Mutations in a minibinder against a DNA polymerase beta domain protein region from Bacillota

Target sequence: MVRLSRIPEKININSHIKDIQNYFSNRAEIAAAFLFGSYGTQYQTPLSDVDIAILYIPGTPVDIKNQLEIMSDLADITGEEDINVVVLNKAPLTVQFEVLKTGKILVKKELYLEDFHEYVCKRYADFKIDLDQFNADYDSALREVYLSGQSG

Starting binder sequence: SELDALFEALARTGVEALFEAGEARIEEGGDPDAEERAREARREIIEIARSPDPSTREKQRVLKLLLEFIRLIPKKEDRQRFLDRLQERIRAVQ

Modelled complex:
């Protein structure tokens, strides 16, 4: 749906973040949710959609009905119809890794996210080996993780 | 995949009945602009779904058109009924 504006403006859902968090917290099947992509970055334009990723609890059926339901409910909450929902359980590995690396957590429940993170990182490491960049990039990434945030 | 099953369901003869039921609910709301937008969304959804080999971008467009169509239905319970029937059609091709 096209937003009509005489002066093009970026989508702004910041005032609705708490309501979005409550929405996902109240859905028993949602293990985690993220805000990712261009929203809130220097790359956001008036044409940019809001990208939200969801992770279902293992064993939850993934179907189009639930995805469209969530998209509709988020549109009701925010007043914005240009919201994309990506289901991480079935997303390509590169998208899964991008969301985990750069996404902002909206909600997470118990240890589901930690288990998913471990799963994605193991598979992503195998993917990088296939791309012949393993040695240099792997060592640098590991050193960064081990050194960050521990000396504060 | 669930998305592939969606496109197969949308391409089948008889899918128009699903959209006609939704449009009847939209017409009960009495907004002529909503009625026109619903018919245009239906037409484009079916056109893309019946085209050979829709692109990734066209598939994303169909999802957004479905969302637009559903949100034109005024009552939440009628939206839910539309979604239930859509998912039934998706399951029927799997």
């Amino acid at each position: 749906m096209v937003r009509l504006s005489r002066i093009p403006e970026k989508i702004n859902i910041n005032s609705h973040i708490k309501d979005i968090q409550n929405y996902f917290s109240n859905r028993a099947e949602i293990a985690a949710a993220f805000l990712f992509g261009s929203y809130g970055t220097q790359y956001q334009t008036p044409l940019s959609d809001v990208d939200i990723a969801i992770l279902y609890i293992p064993g939850t059926p993934v179907d189009i009905k639930n995805q469209l339901e969530i998209m509709s409910d988020l549109a009701d909450i925010t007043g914005e119809e240009d919201i994309n929902v990506v289901v991480l359980n079935k997303a390509p590995l590169t998208v899964q890794f991008e969301v985990l690396k750069t996404g902002k957590i909206l909600v997470k429940k118990e240890l589901y996210l930690e288990d998913f993170h471990e799963y994605v990182c193991k598979r992503y490491a195998d993917f990088k080996i296939d791309l012949d960049q393993f040695n240099a990039d792997y060592d640098s990434a590991l050193r960064e993780v081990y050194l960050s945030g521990q000396s504060g | 995949s669930e998305l592939d099953a969606l496109f197969e369901a949308l391409a089948r003869t008889g899918v128009e009945a699903l959209f006609e039921a939704g449009e009847a609910r939209i017409e009960e709301g009495g907004d002529p602009d909503a009625e026109e937008r619903a018919r245009e969304a239906r037409r484009e959804i079916i056109e893309i779904a019946r085209s050979p080999d829709p692109s990734t971008r066209e598939k994303q467009r169909v999802l957004k058109l479905l969302l637009e169509f559903i949100r034109l239905i005024p009552k939440k319970e009628d939206r839910q009924r539309f979604l239930d029937r859509l998912q039934e059609r998706i399951r029927a091709v799997q």

The site centers on a target helix bearing nonpolar I64, L68, M71 and A75 alongside K65, Q67, E69, S72, D73 and D76. Around it lie the target's strand residues I83 and N84 and its loop residues D49, V62, D63, E81 and D82. The binder meets this surface with helices 1, 4 and 5.

None of these binders has been made or assayed, so all structures and binding effects are predictions. Every mutation is in the binder, and each variant is compared with the template, the best design up to that point.

1. What does L63N, in helix 4, do to the starting design? Predicted binding is essentially unchanged. The leucine only grazes target L68, and so does the asparagine. Trading a nonpolar side chain for a polar one probably costs little when it covers so little of the target. The starting design remains the template.

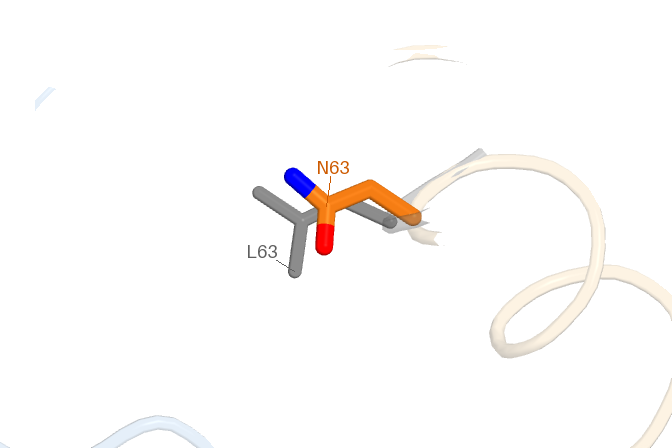
L63N, with no target residue near enough to draw; in the close-ups, old side chains are gray, new ones orange and target residues blue. The close-ups each come from a single predicted structure, whose polar contacts are dashed; the discussion ignores those that don't recur across predictions.

2. How do L83M and D84L fare together in helix 5? Their predicted effect is neutral, and neither is kept. Binder L83 lies against target K65, L68 and E69, while methionine retains only L68 and E69. At position 84, a salt bridge to target K65 gives way to nonpolar contact with the same lysine. The changes may each be harmless or may offset one another.

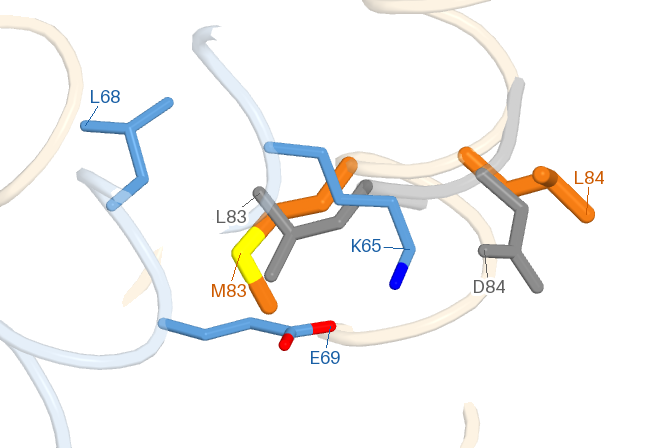
L83M and D84L, with target K65, L68 and E69.

3. What follows from R71N in helix 4? Predicted binding is much weaker, so the template stands. Binder R71 rests against target S72 and A75, hydrogen-bonds to the S72 backbone, and forms salt bridges with target D76 and E81. Asparagine manages only a hydrogen bond to S72. It lacks both the length and the positive charge to pair with those acids, which likely explains the loss.

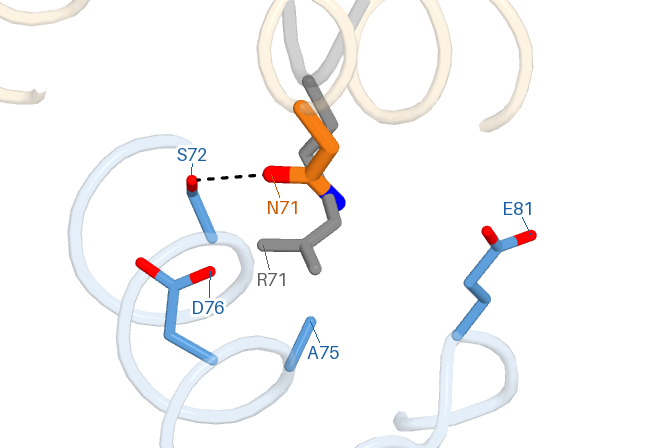
R71N, with target S72, A75, D76 and E81.

4. Does L86T, in helix 5, make a difference? It leaves predicted binding about where it was and is not adopted. The leucine just brushes target L68, and the smaller, more polar threonine has no consistent contact with the target. This position appears to contribute little to the interface.

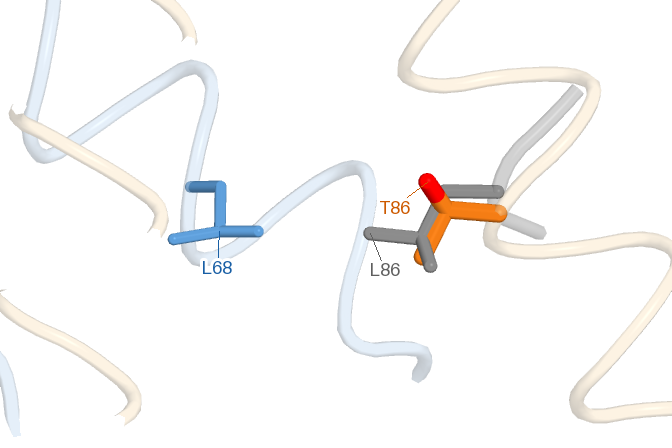
L86T, with target L68.

5. What happens when L66I in helix 4 is paired with I90R in helix 5? The pair is predicted to impair binding severely and is dropped. In the template, binder L66 sits against target L68 and binder I90 against target I64. The variant cannot be placed reliably on the target, so its contacts are unknown. Arginine may bring an unwelcome charge to a nonpolar patch, or isoleucine's branching may spoil the fit, but the two cannot be separated here.

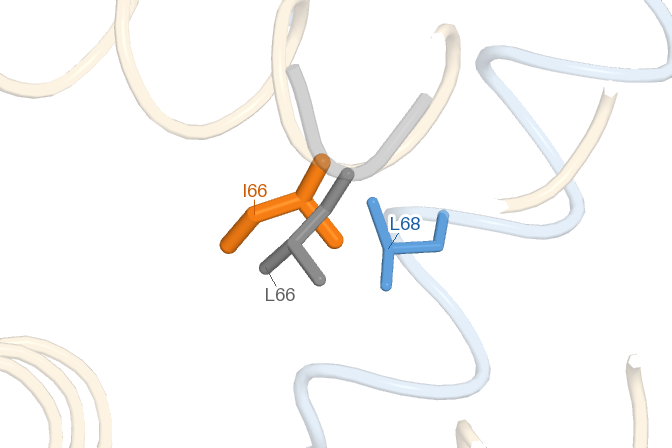
L66I, with target L68.

6. And what of I90Y on its own? The predicted effect is negative, and isoleucine stays. Tyrosine preserves the contact with target I64 and adds a hydrogen bond to the backbone of target V62. However, binder E2 loses its contacts with target D63 and I64. The large ring may crowd the spot where helices 1 and 5 meet the target, at a cost the new bond does not repay.

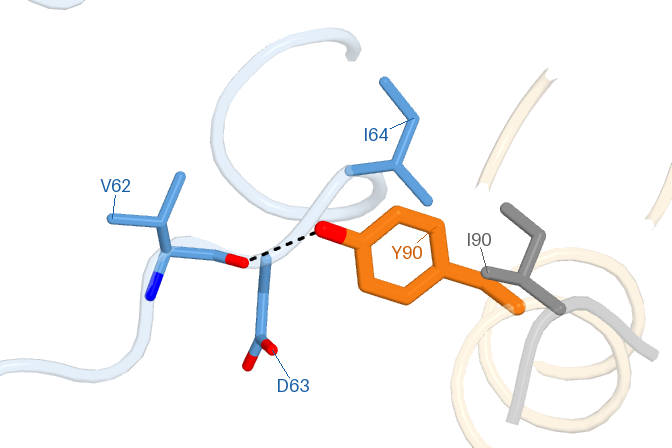
I90Y, with target V62, D63 and I64.

7. How does I90V compare with the template? Predicted binding is about the same, and the mutation is not retained. Valine, one carbon shorter, no longer touches target I64 consistently, while binder L63 picks up contact with target M71. Taken with the tyrosine result, this suggests that position 90 accepts a smaller side chain more readily than a bulkier one.

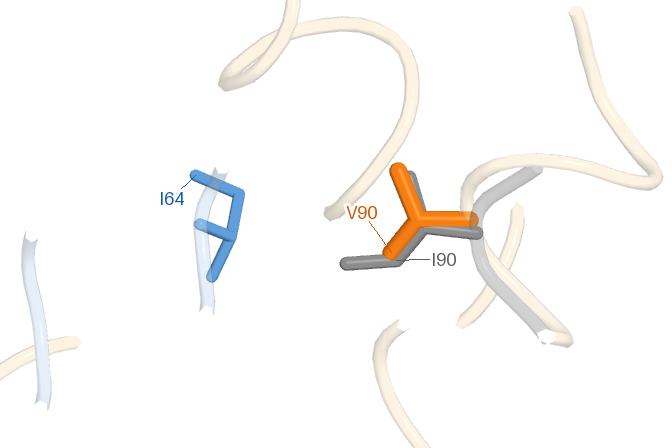
I90V, with target I64.

8. What is the effect of D84S in helix 5? It is predicted to strengthen binding, and this variant becomes the template. The aspartate forms a salt bridge with target K65, whereas serine hardly reaches that lysine, so the contacts do not explain the gain. Removing a negative charge could help against this acid-rich site, although the earlier variant containing D84L also removed it without net benefit.

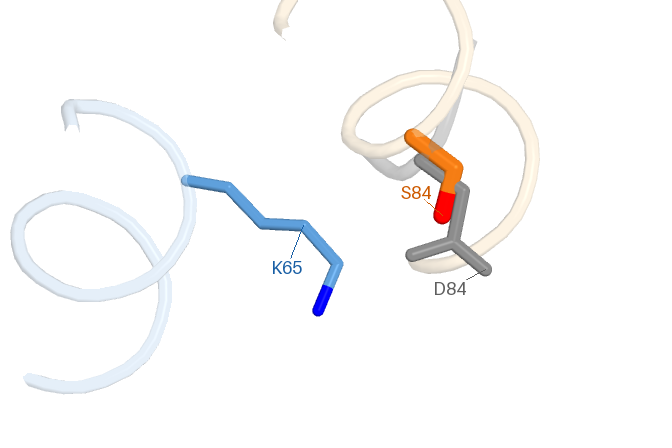
D84S, with target K65.

9. How does the new template respond to Q87M in helix 5? Predicted binding is weaker, so glutamine is kept. Both side chains lie against target D63 and K65, but only glutamine hydrogen-bonds to the backbone of target I64 and K65. Methionine has a similar reach without the amide. Salt bridges from binder R71 to target E81 and from binder R91 to target D63 also disappear, suggesting that the backbone bonds help hold the binder in position.

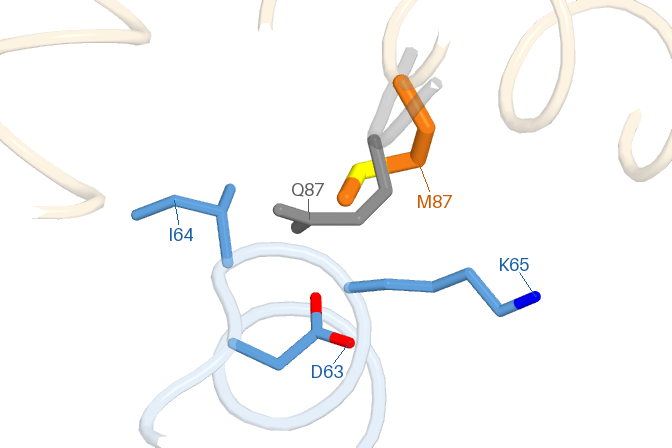
Q87M, with target D63, I64 and K65.

10. What comes of combining E68R and L72S in helix 4? Together they are predicted to improve binding, and both enter the template. Binder E68 has no lasting target contact, but arginine there forms a salt bridge with target D82. Binder R37 also gains one with target E81. Position 72 stays clear of the target as either leucine or serine. Reversing the charge near an acidic loop is a plausible cause, though neither mutation is tried alone.

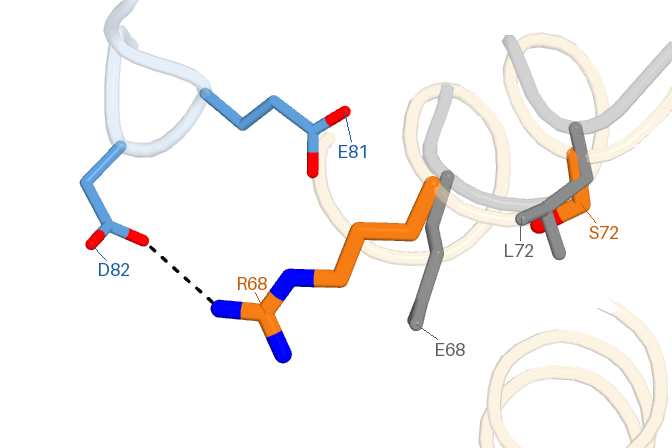
E68R and L72S, with target E81 and D82.

11. Where do L3V in helix 1 and R71D in helix 4 lead? The predicted effect is strongly negative, and both are discarded. Position 3 changes little: leucine skims target I64, and valine skims I64 and Q67. Aspartate at 71 loses all of arginine's steady contacts, including the salt bridges with target D76 and E81, and probably repels those acids. Given the R71N result, R71D is the likelier cause, though L3V may contribute.

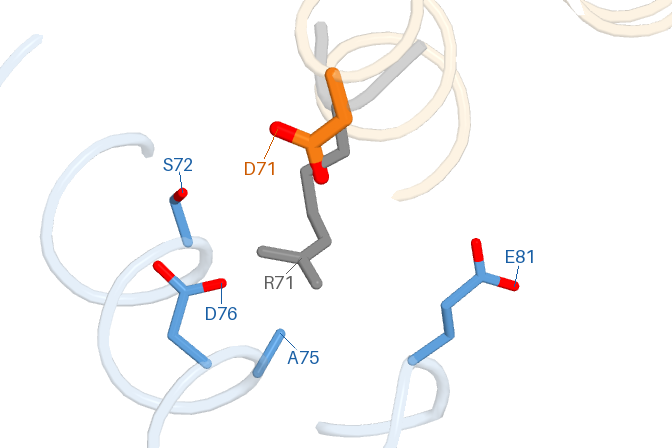
R71D, with target S72, A75, D76 and E81.

12. What does L67V do in helix 4? Predicted binding is stronger, and valine is carried forward. The leucine contacts target M71, S72 and E81, while valine keeps only M71 and S72. Binder R68 shifts its salt bridge from target D82 to E81, and binder L63 gains contact with target L68, although binder R37 loses its bridge to E81. The compact side chain may let the helix settle more comfortably and leave room for binder R68.

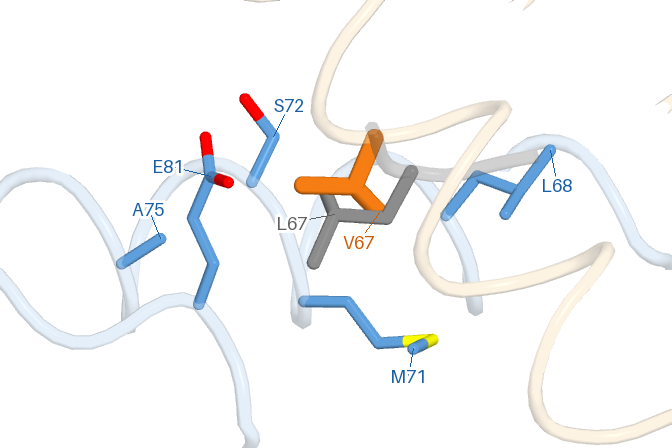
L67V, with target L68, M71, S72, A75 and E81.

13. How does helix 4 take L63Q together with V67I? This combination is predicted to weaken binding and is set aside. Binder L63 now lies against target L68 and M71, which glutamine only grazes. Isoleucine at 67 adds target L68 to valine's contacts, but binder L66 and I70 both lose touch with that residue. Either the polar substitution or the added bulk could be disturbing the nonpolar fit.

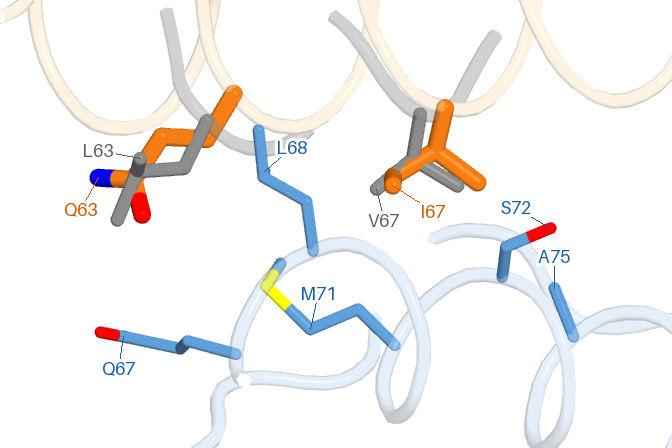
V67I and L63Q, with target Q67, L68, M71, S72 and A75.

14. What is the result of R71F? Predicted binding is far weaker, and arginine remains. Phenylalanine is large enough to lie against target A75 and D76, but it cannot replace the salt bridges with target D76 and E81. Binder I70 also loses contact with target L68. Bulk alone seems insufficient at a position facing negative charge.

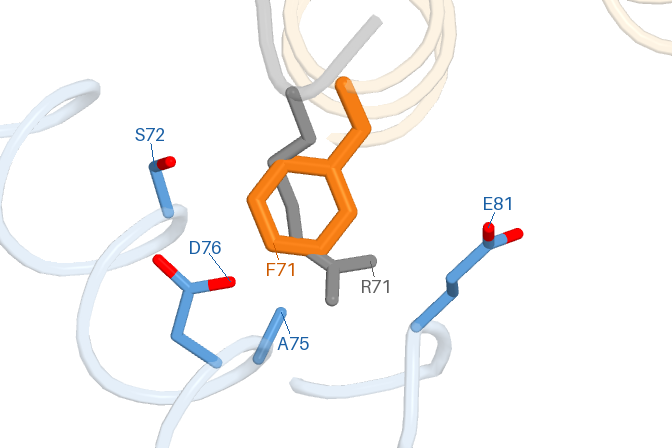
R71F, with target S72, A75, D76 and E81.

15. What about R71D combined with R79T in helix 5? The pair is predicted to impair binding greatly, leaving the template as it is. Binder R71 and R79 each form a salt bridge with target D76, and R71 also pairs with target E81. The variant yields no dependable bound structure, so new contacts cannot be assigned. The other substitutions at 71 suggest that losing this arginine could be enough, while the share of R79T is unresolved.

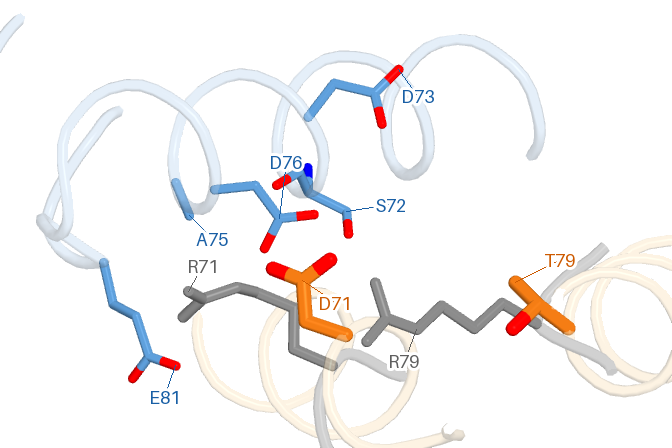
R71D and R79T, laid onto the earlier design's pose, with target S72, D73, A75, D76 and E81.

16. How does V67Q turn out? Its predicted effect is negative, so valine stays. Glutamine still touches target M71 and adds a hydrogen bond to its backbone, but gives up target S72. Binder R68 swings from target E81 back to D82, and binder L63 loses target L68. This resembles the arrangement with leucine at 67, suggesting that a longer side chain undoes the fit valine allows.

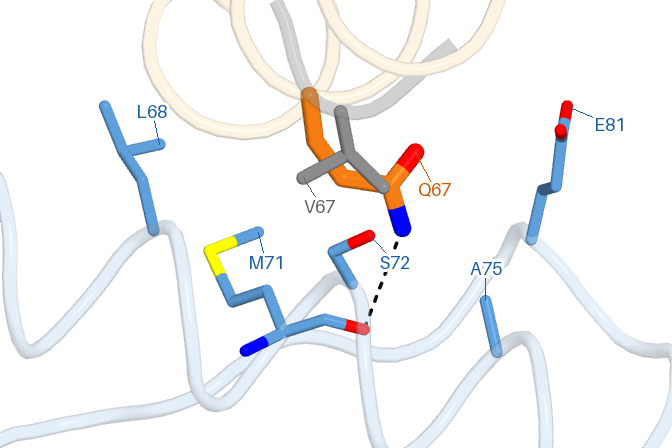
V67Q, with target L68, M71, S72, A75 and E81.

17. What does V67I do without L63Q? It is predicted to weaken binding and is not kept. Isoleucine touches target L68 as well as M71 and S72, yet binder L63 loses target L68 and M71, and binder R68 no longer lies against target E81. The extra carbon seems to gain contact at its neighbors' expense. V67I could therefore account for the decline seen when it accompanied L63Q.

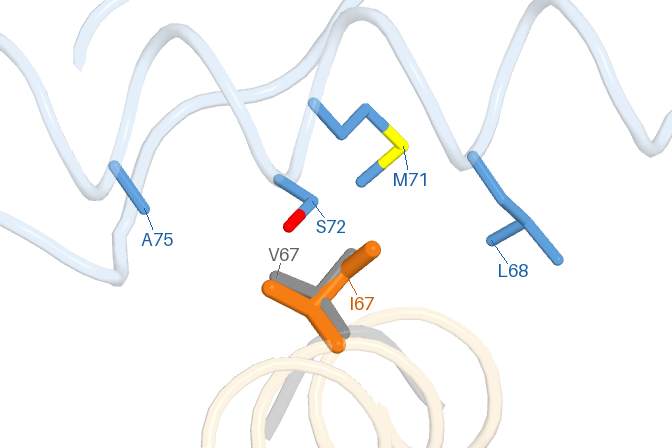
V67I, with target L68, M71, S72 and A75.

18. How does R79L fare in helix 5? Predicted binding shows no clear change, and the template is retained. Arginine's salt bridge with target D76 is lost, and leucine only brushes target S72, while binder I70 gains contact with that serine. This bridge appears dispensable, perhaps because binder R71 still pairs with the same aspartate.

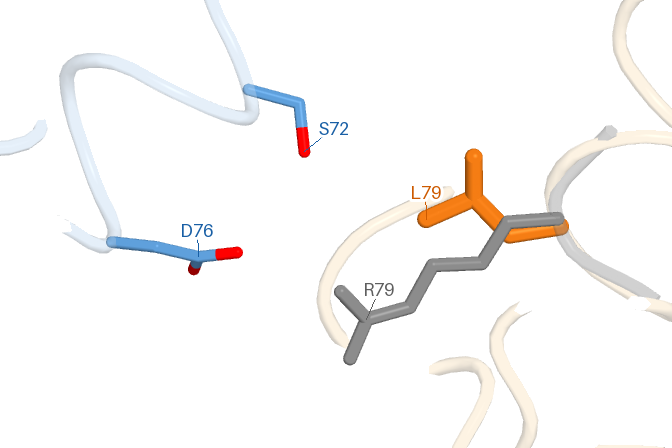
R79L, with target S72 and D76.

The best design overall is variant 12, which carries L67V, E68R, L72S and D84S. Its predicted binding is much stronger than that of the starting design, and its interface is modelled with confidence.

Final binder sequence: SELDALFEALARTGVEALFEAGEARIEEGGDPDAEERAREARREIIEIARSPDPSTREKQRVLKLLVRFIRSIPKKEDRQRFLSRLQERIRAVQ

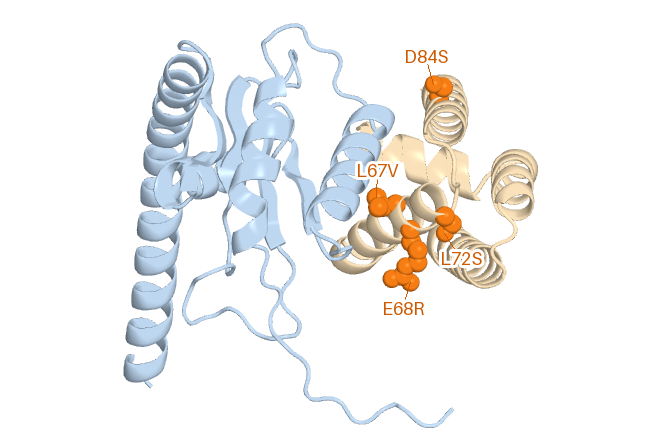
The whole final complex, with the target in pale blue, the binder in pale orange and the side chains that differ from the start as orange spheres.

Against this target, the predictions favor positive charge facing the acidic residues and closely fitted nonpolar side chains along the target helix. The clearest preference is for arginine at binder position 71, reaching target D76 and E81; every variant that replaces it has far weaker predicted binding. Arginine at binder position 68, near target E81 and D82, also appears useful, though it arrives together with L72S. Binder K64 pairs with target D49 and binder K76 with target D73 and D76, but neither lysine is varied.

For the nonpolar surface, the predictions favor compact valine at binder position 67, against target M71 and S72, over leucine, isoleucine or glutamine. Binder L63, L66, I70 and L83 surround target L68, while binder L6 and I90 cover target I64. Binder position 87 is best served by glutamine, whose amide bonds to the target backbone, and position 84 by serine in place of aspartate. Binder positions 79 and 86 tolerate the single substitutions tried.

The changes to avoid, by these predictions, are removing the charge at binder position 71, adding bulk at 67 or 90, and giving up the amide at 87. A new hydrogen bond or nonpolar contact is not expected to help if it displaces the neighboring side chains from the target.